# Edits to a minibinder against RnfH

The target is protein RnfH from Sodalis glossinidius.

Target sequence: MPDIRVEVVYALPERQYLRQLVLEEGSTLEQAIHASGLLALRQDIDLSVNKVGIFSRPAKLEDTLSDGDRVEIYRPLLIDPKELRRQRADRTRK

Starting binder: SSAFTKSLADQVRLSESDMELFLSEFKKYYKKVKDDLSDFEALEIFAVKFLTEGLANPLSDDEIVAKVNTLLFNRPDIIEYIKSQ

Folding the sequences together gives this model.
């Protein structure tokens, strides 16, 4: 019976969450996040809004996991890279 | 570069040289802002600007979000490291 070991992480200003899980082979990011219990613990996590990834690579909730993967739930940033780039583009045009 | 720098570079998916530059420049920034910003704010603001503006090869917005969040997960170790330098 193939199982995989994964981690789920979520970082906040005052607190970091790390959950270690054993899941069936073929489990998805979404399944790992639900199994972690973080959604019940943190009402600020909304999977329709929060981006997710694996080892600093953007990923989708339906992506399957491999043994040793770290699933990352990304908090919205204080500074939006898209807005920062727009501001630079406006300055460069002038 | 240090074992910490190499491990962090691997986690964040940056070259060791870019990670060294990040840590060196963050140390300088941190000293200037630490009385005004929390460690979390300082690291996030610096990381977004560095990853948006400071690399030879540009990153997508989603890549920047992923890398900044990975840096924030490592914030306690990063702060400890730059203070030890």
């Amino acid at each position: 019976m193939p199982d995989i070991r994964v981690e789920v992480v979520y970082a906040l200003p005052e607190r970091q969450y790390l959950r270690q899980l054993v899941l069936e082979e073929g489990s998805t990011l979404e399944q790992a996040i639900h199994a972690s219990g973080l959604l019940a613990l943190r009402q600020d996590i909304d999977l329709s809004v929060n981006k997710v990834g694996i080892f600093s690579r953007p990923a989708k909730l339906e992506d399957t996991l491999s043994d040793g993967d770290r699933v990352e739930i990304y908090r919205p940033l204080l500074i939006d890279p898209k807005e920062l780039r727009r501001q630079r583009a406006d300055r460069t045009r002038k | 570069s240090s074992a910490f720098t190499k491990s962090l570079a691997d986690q964040v998916r940056l070259s060791e040289s870019d990670m060294e530059l990040f840590l060196s420049e963050f140390k300088k920034y941190y000293k200037k802002v630490k009385d005004d910003l929390s460690d979390f704010e300082a690291l996030e603001i610096f990381a977004v600007k560095f990853l948006t503006e400071g690399l030879a090869n540009p990153l997508s917005d989603d890549e920047i979000v992923a890398k900044v969040n990975t840096l924030l997960f490592n914030r306690p170790d990063i702060i400890e490291y730059i203070k030890s330098q």

All structures and binding outcomes here are computed predictions, and none comes from an assay.

## Q11→D/F40→L/E44→W/N69→V

Binder Q11 hydrogen-bonds to target S56 and R70, while F40 rests against target L12, P13 and R75. Target R75 also forms a salt bridge with binder E44 and a backbone hydrogen bond with binder N69. The mutant is predicted to underperform the starting design by far, leaving that design as the incumbent. No reliable complex emerges. Lost polar pairings may be responsible, but no edit can be singled out.

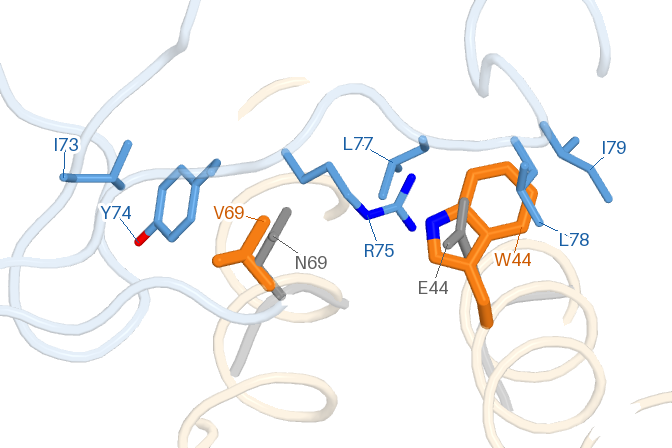
E44→W/N69→V overlaid on the earlier pose, with old side chains gray, new ones orange, and target residues, including Y74, R75 and L78, blue. Only one of the repeated predictions is pictured each time, with dashes for its possible hydrogen bonds; some don't hold up in repeat predictions, and the text doesn't count them.

## F73→I/R75→P

Binder F73 contacts target V9, and binder R75 hydrogen-bonds to the backbone of target P13. The edits make predicted binding about the same and are not kept. I73 only grazes the target and P75 has no persistent partner, suggesting that the original contacts contribute little here.

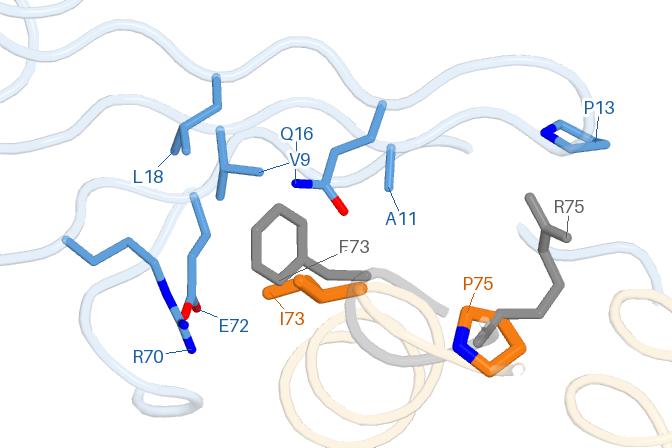
F73→I/R75→P near target V9, P13, Q16 and R70.

## E63→M

Binder E63, in helix 4, lies against target P58. With E63→M, the modelled complex seems about as tightly bound, and the incumbent stays. Methionine scarcely reaches P58, so this contact is probably peripheral.

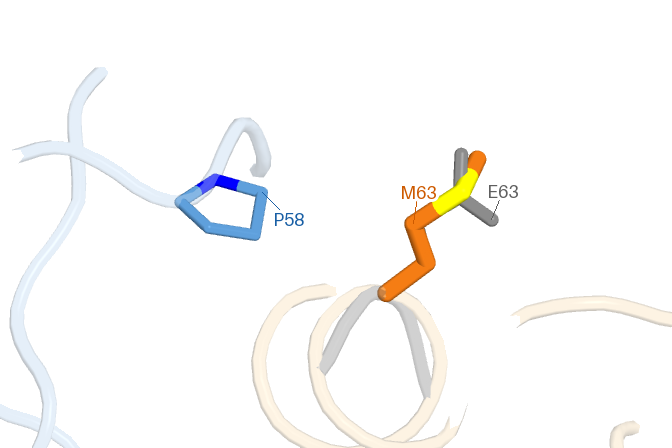
E63→M beside target P58.

## V48→F/E53→Y/D62→Y/N69→Q

Binder V48 touches target I79 and P81, E53 touches target R88, D62 pairs with target K51, and N69 bonds to the target R75 backbone. This mutant is predicted to stick far worse than the incumbent and is dropped. Its placement is uncertain. Three added rings may crowd the interface, and tyrosine cannot retain the K51 salt bridge.

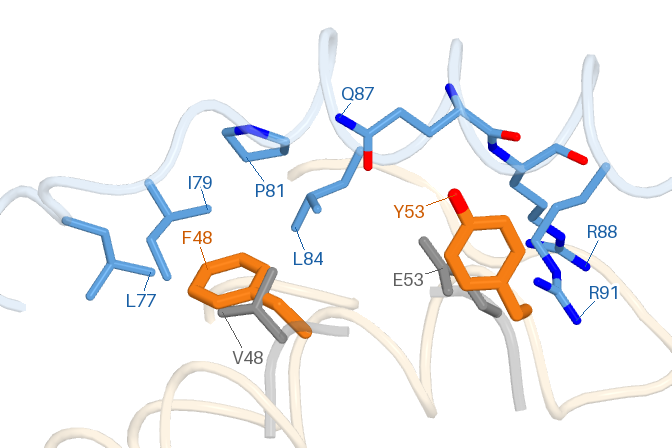
V48→F/E53→Y near target I79, P81, L84 and R88.

## V48→E

Binder V48, in helix 3, makes nonpolar contact with target I79 and P81. The binder with V48→E is predicted to outbind the incumbent and replaces it. Glutamate lies along target L77, I79 and L84 and hydrogen-bonds to the backbone of L78 and I79, while binder E44 gives up its bond to L78. The carboxylate probably satisfies exposed backbone amides in this otherwise hydrophobic loop.

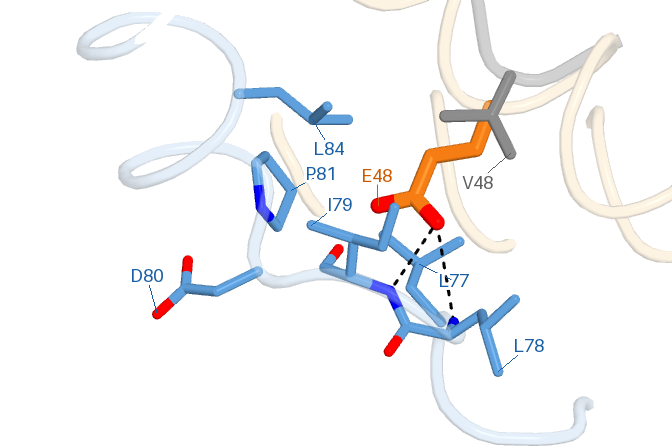
V48→E beside target L77, L78, I79 and L84.

## E44→K

Binder E44 forms a salt bridge with target R75 and touches target L78. E44→K makes predicted binding much weaker and is discarded. No dependable pose results, plausibly because lysine turns attraction to the arginine into repulsion.

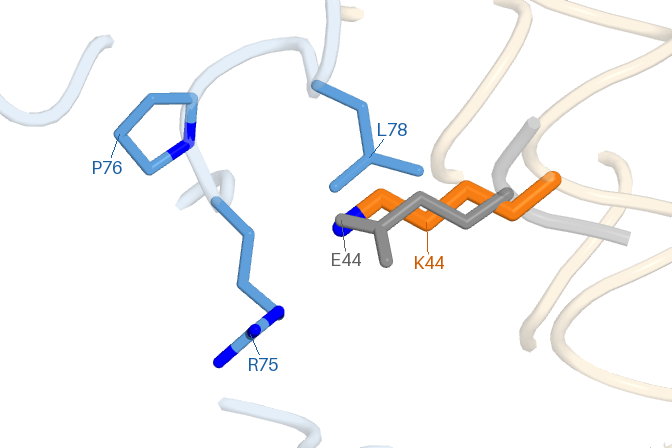
E44→K near target R75, P76 and L78.

## Q11→I/E44→D

Binder Q11 bonds to target S56 and R70, and E44 pairs with target R75. With these edits, the modelled complex seems more loosely bound, so the incumbent stands. D44 retains the salt bridge, whereas I11 loses both hydrogen bonds. This points toward position 11, although the shorter acid may also cost something.

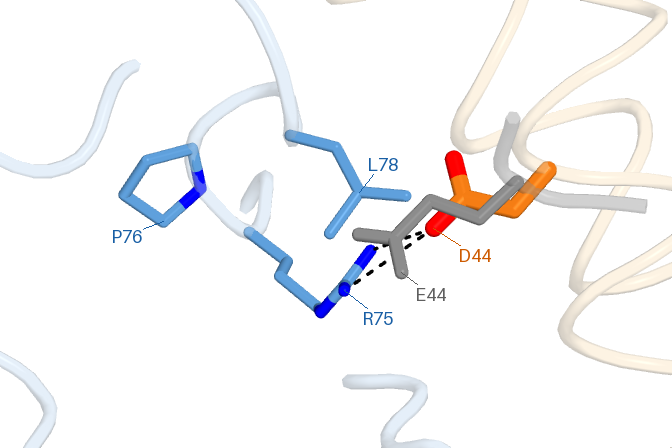
E44→D near target R75, P76 and L78.

## T52→M

Binder T52 sits against L84 and R85 of the target helix. The mutant is expected to stick about as well as the incumbent and is not adopted. Methionine contacts target I79, P81 and L84, but binder E48 loses its packing against I79 and L84, suggesting an even trade.

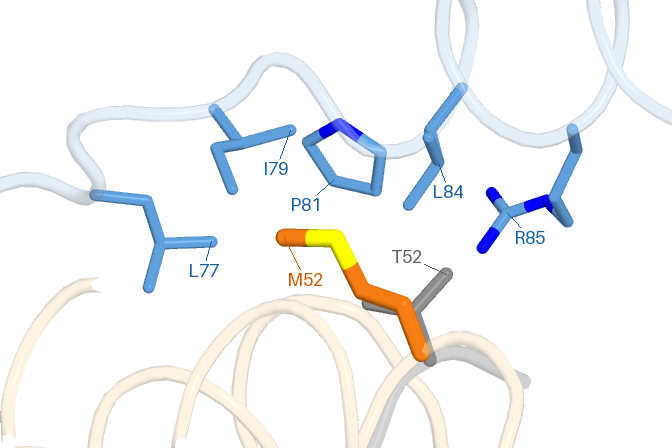
T52→M among target I79, P81, L84 and R85.

## V12→L/F40→I/E48→Q/E53→L

Binder V12 grazes target S56, and F40 covers target A11, L12, P13 and R75. Binder E48 holds the target loop at L78 and I79, and E53 touches target R88 and pairs with R91. The mutant is predicted to fall far short of the incumbent and is dropped. Q48 preserves the loop contacts, but I40 reaches only target P13 and E14, and L53 exchanges its salt bridge for contacts along the target helix. Losing the ring or the charges could explain the decline.

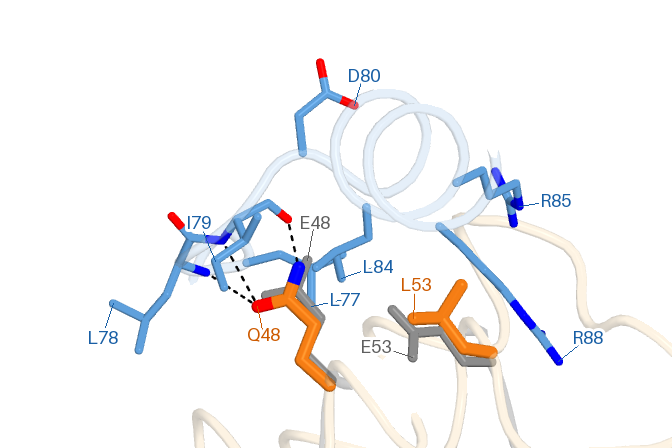
E48→Q/E53→L near target L78, I79, L84 and R88.

## E53→N

Binder E53, in helix 3, touches target R88 and forms a salt bridge with R91. E53→N makes predicted binding stronger and is carried forward. Asparagine still touches R88 and now hydrogen-bonds to the target L84 backbone. That bond may be worth more than a salt bridge to a flexible arginine.

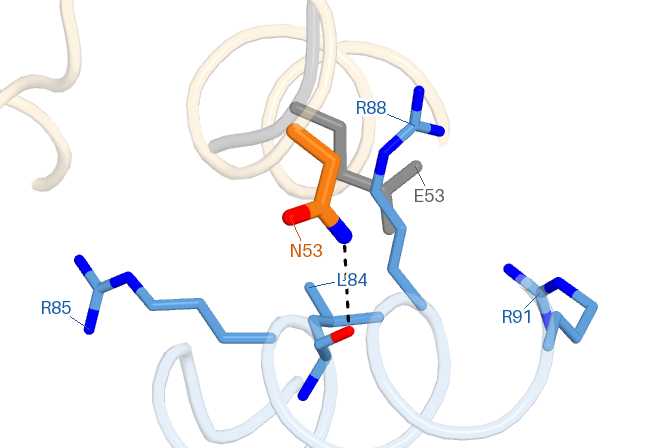
E53→N beside target L84, R88 and R91.

## V65→Q/E80→S

Binder V65 contacts target Y74 and L77, whereas binder E80 has no regular partner. With these edits, the modelled complex seems more tightly bound, and the mutant becomes the incumbent. Q65 keeps both contacts, reaches target K51 and hydrogen-bonds to the target R75 backbone. S80 stays off the interface, making Q65 the likelier contributor, though neither edit is tested alone.

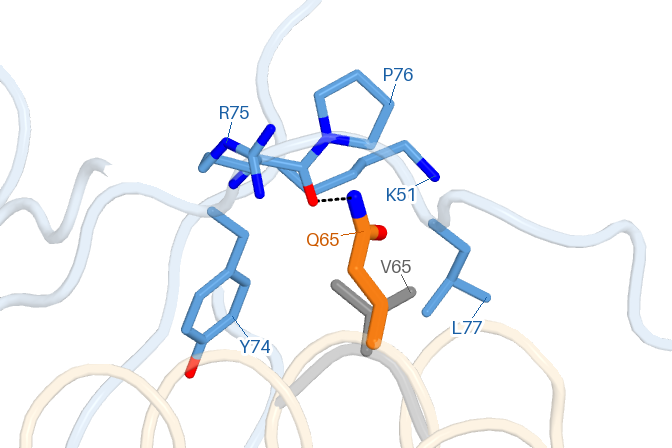
V65→Q among target K51, Y74, R75 and L77.

## A66→W

Binder A66 nestles between target S56, P58 and Y74. The binder bearing A66→W is predicted to stick far worse than the incumbent and is rejected. Tryptophan meets the same residues, but binder Q11, R13 and D62 lose contacts with target R70, S56 and P58, respectively. Its bulk probably wedges the surfaces apart.

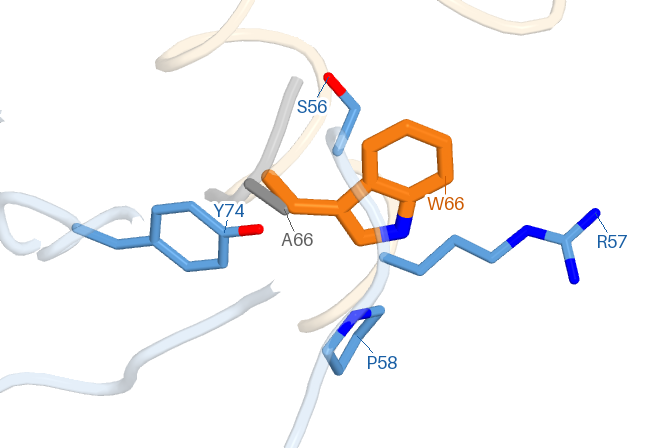
A66→W beside target S56, P58 and Y74.

## M19→I/L21→R/N57→D/K83→N

None of these binder residues consistently touches the target: M19 and L21 are in helix 2, N57 in a loop and K83 in helix 4. The mutant is predicted to outbind the incumbent, and all four edits are kept. The new residues also lie off the interface, while binder E48 shifts its packing from target L78 to I79 and L84. The contacts do not clearly explain the gain.

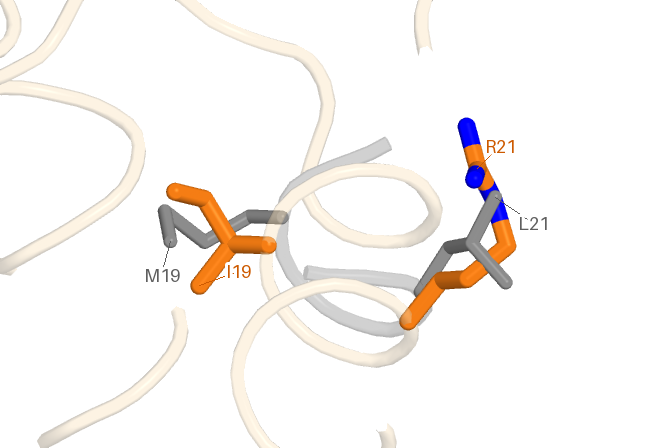
M19→I/L21→R, with no target residue close enough to draw.

## T70→W/F73→M

Binder T70 hydrogen-bonds to target S56, and F73 now spans target V9, A11, Q16, L18 and R70. The edits make computed binding weaker and are not retained. W70 leans on target F55 and S56, M73 meets target V9, E72 and Y74, and binder Q11 loses its hydrogen bonds. New bonds from binder R13 and N74 apparently fail to compensate.

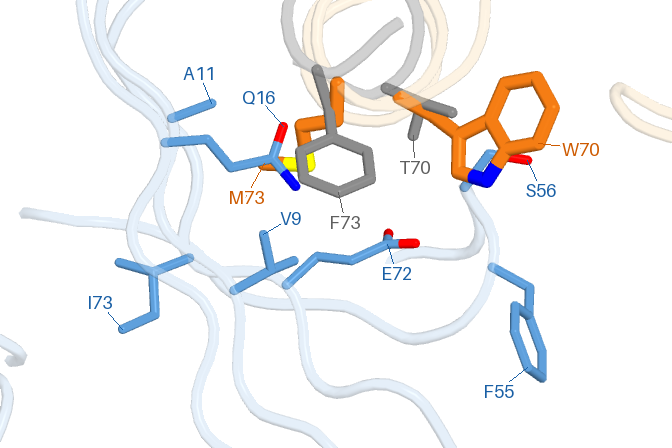
T70→W/F73→M near target V9, F55, S56 and E72.

## A66→T/K67→I

Binder A66 faces target S56, P58 and Y74, while K67 only brushes S56. With these edits, the modelled complex seems far more loosely bound, and the incumbent remains. The binding geometry is unresolved. Crowding at position 66 would agree with A66→W, but K67→I may contribute.

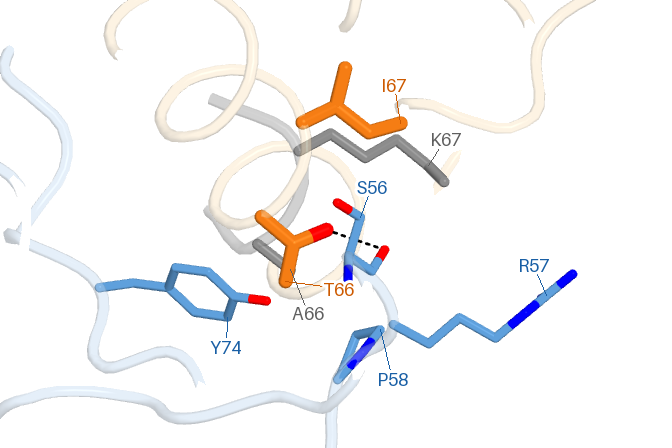
A66→T/K67→I near target S56, P58 and Y74.

## V12→Q/D62→W

Binder V12 skims target S56, and D62 pairs with target K51 and touches P58. This mutant is expected to stick much worse than the incumbent and is dropped. Q12 remains marginal. W62 gains contacts with target V52, A59 and Y74, but the salt bridge disappears and the binder shifts, probably to accommodate the ring.

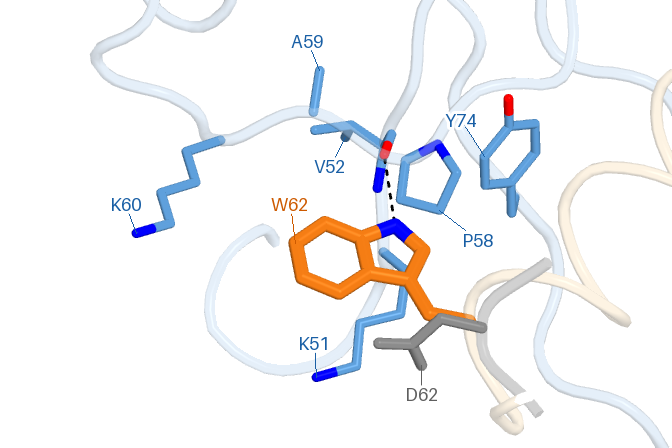
D62→W among target K51, V52, P58, A59 and Y74.

## R13→M/N69→G

Binder R13 bonds to the target F55 backbone and lies against S56 and the like-charged R57. Binder N69 touches target Y74 and bonds to the R75 backbone. The mutant roughly matches the incumbent in predicted binding and is not adopted. Both new residues make only faint contact. Relief of charge repulsion and a new bond from the binder V12 backbone to target S56 may offset the losses.

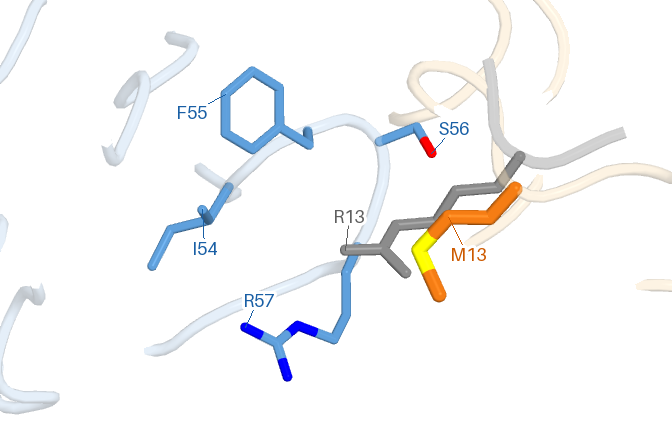
R13→M beside target F55, S56 and R57.

## R13→K

Binder R13, in a loop, contacts target F55, S56 and R57. R13→K makes predicted binding weaker and is discarded. Lysine still touches F55 and R57 but loses the backbone hydrogen bond. Unlike methionine, it keeps a positive charge near R57, so it may bear the cost without the relief.

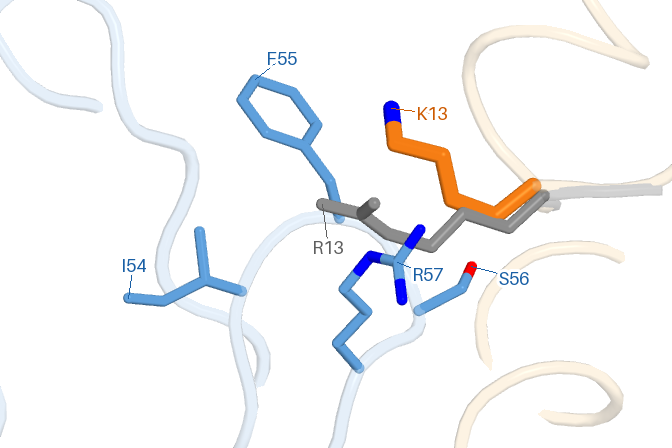
R13→K beside target F55, S56 and R57.

## M19→I/L21→R/V48→E/E53→N/N57→D/V65→Q/E80→S/K83→N

The best design carries these edits. It is predicted to bind far better than the starting binder, with a confidently modelled interface.

Final binder: SSAFTKSLADQVRLSESDIERFLSEFKKYYKKVKDDLSDFEALEIFAEKFLTNGLADPLSDDEIQAKVNTLLFNRPDIISYINSQ

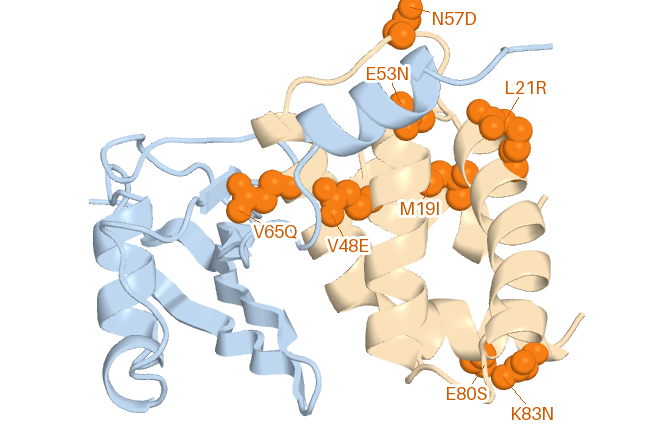
The whole final complex, with the target pale blue, the binder pale orange and side chains that differ from the start as orange spheres.

The predictions favor a binder whose helices 3 and 4 offer hydrogen bonds to the target backbone between R75 and L84. Glutamate at binder position 48 and asparagine at 53 each help as single edits, and glutamine at 65 probably does too. Around them, the models favor an acid at 44 facing target R75 and a small residue at 66. Combined edits suggest, less firmly, keeping binder D62 opposite target K51, polar Q11 and T70 near target S56, and aromatic F40 and F73 against the target stretch from V9 to L18.

The predictions disfavor a positive charge at binder position 44, lysine at 13, and bulk at 66 and probably 62, even when a larger side chain adds contacts. Methionine at 52 or 63 is tolerated but brings no expected gain.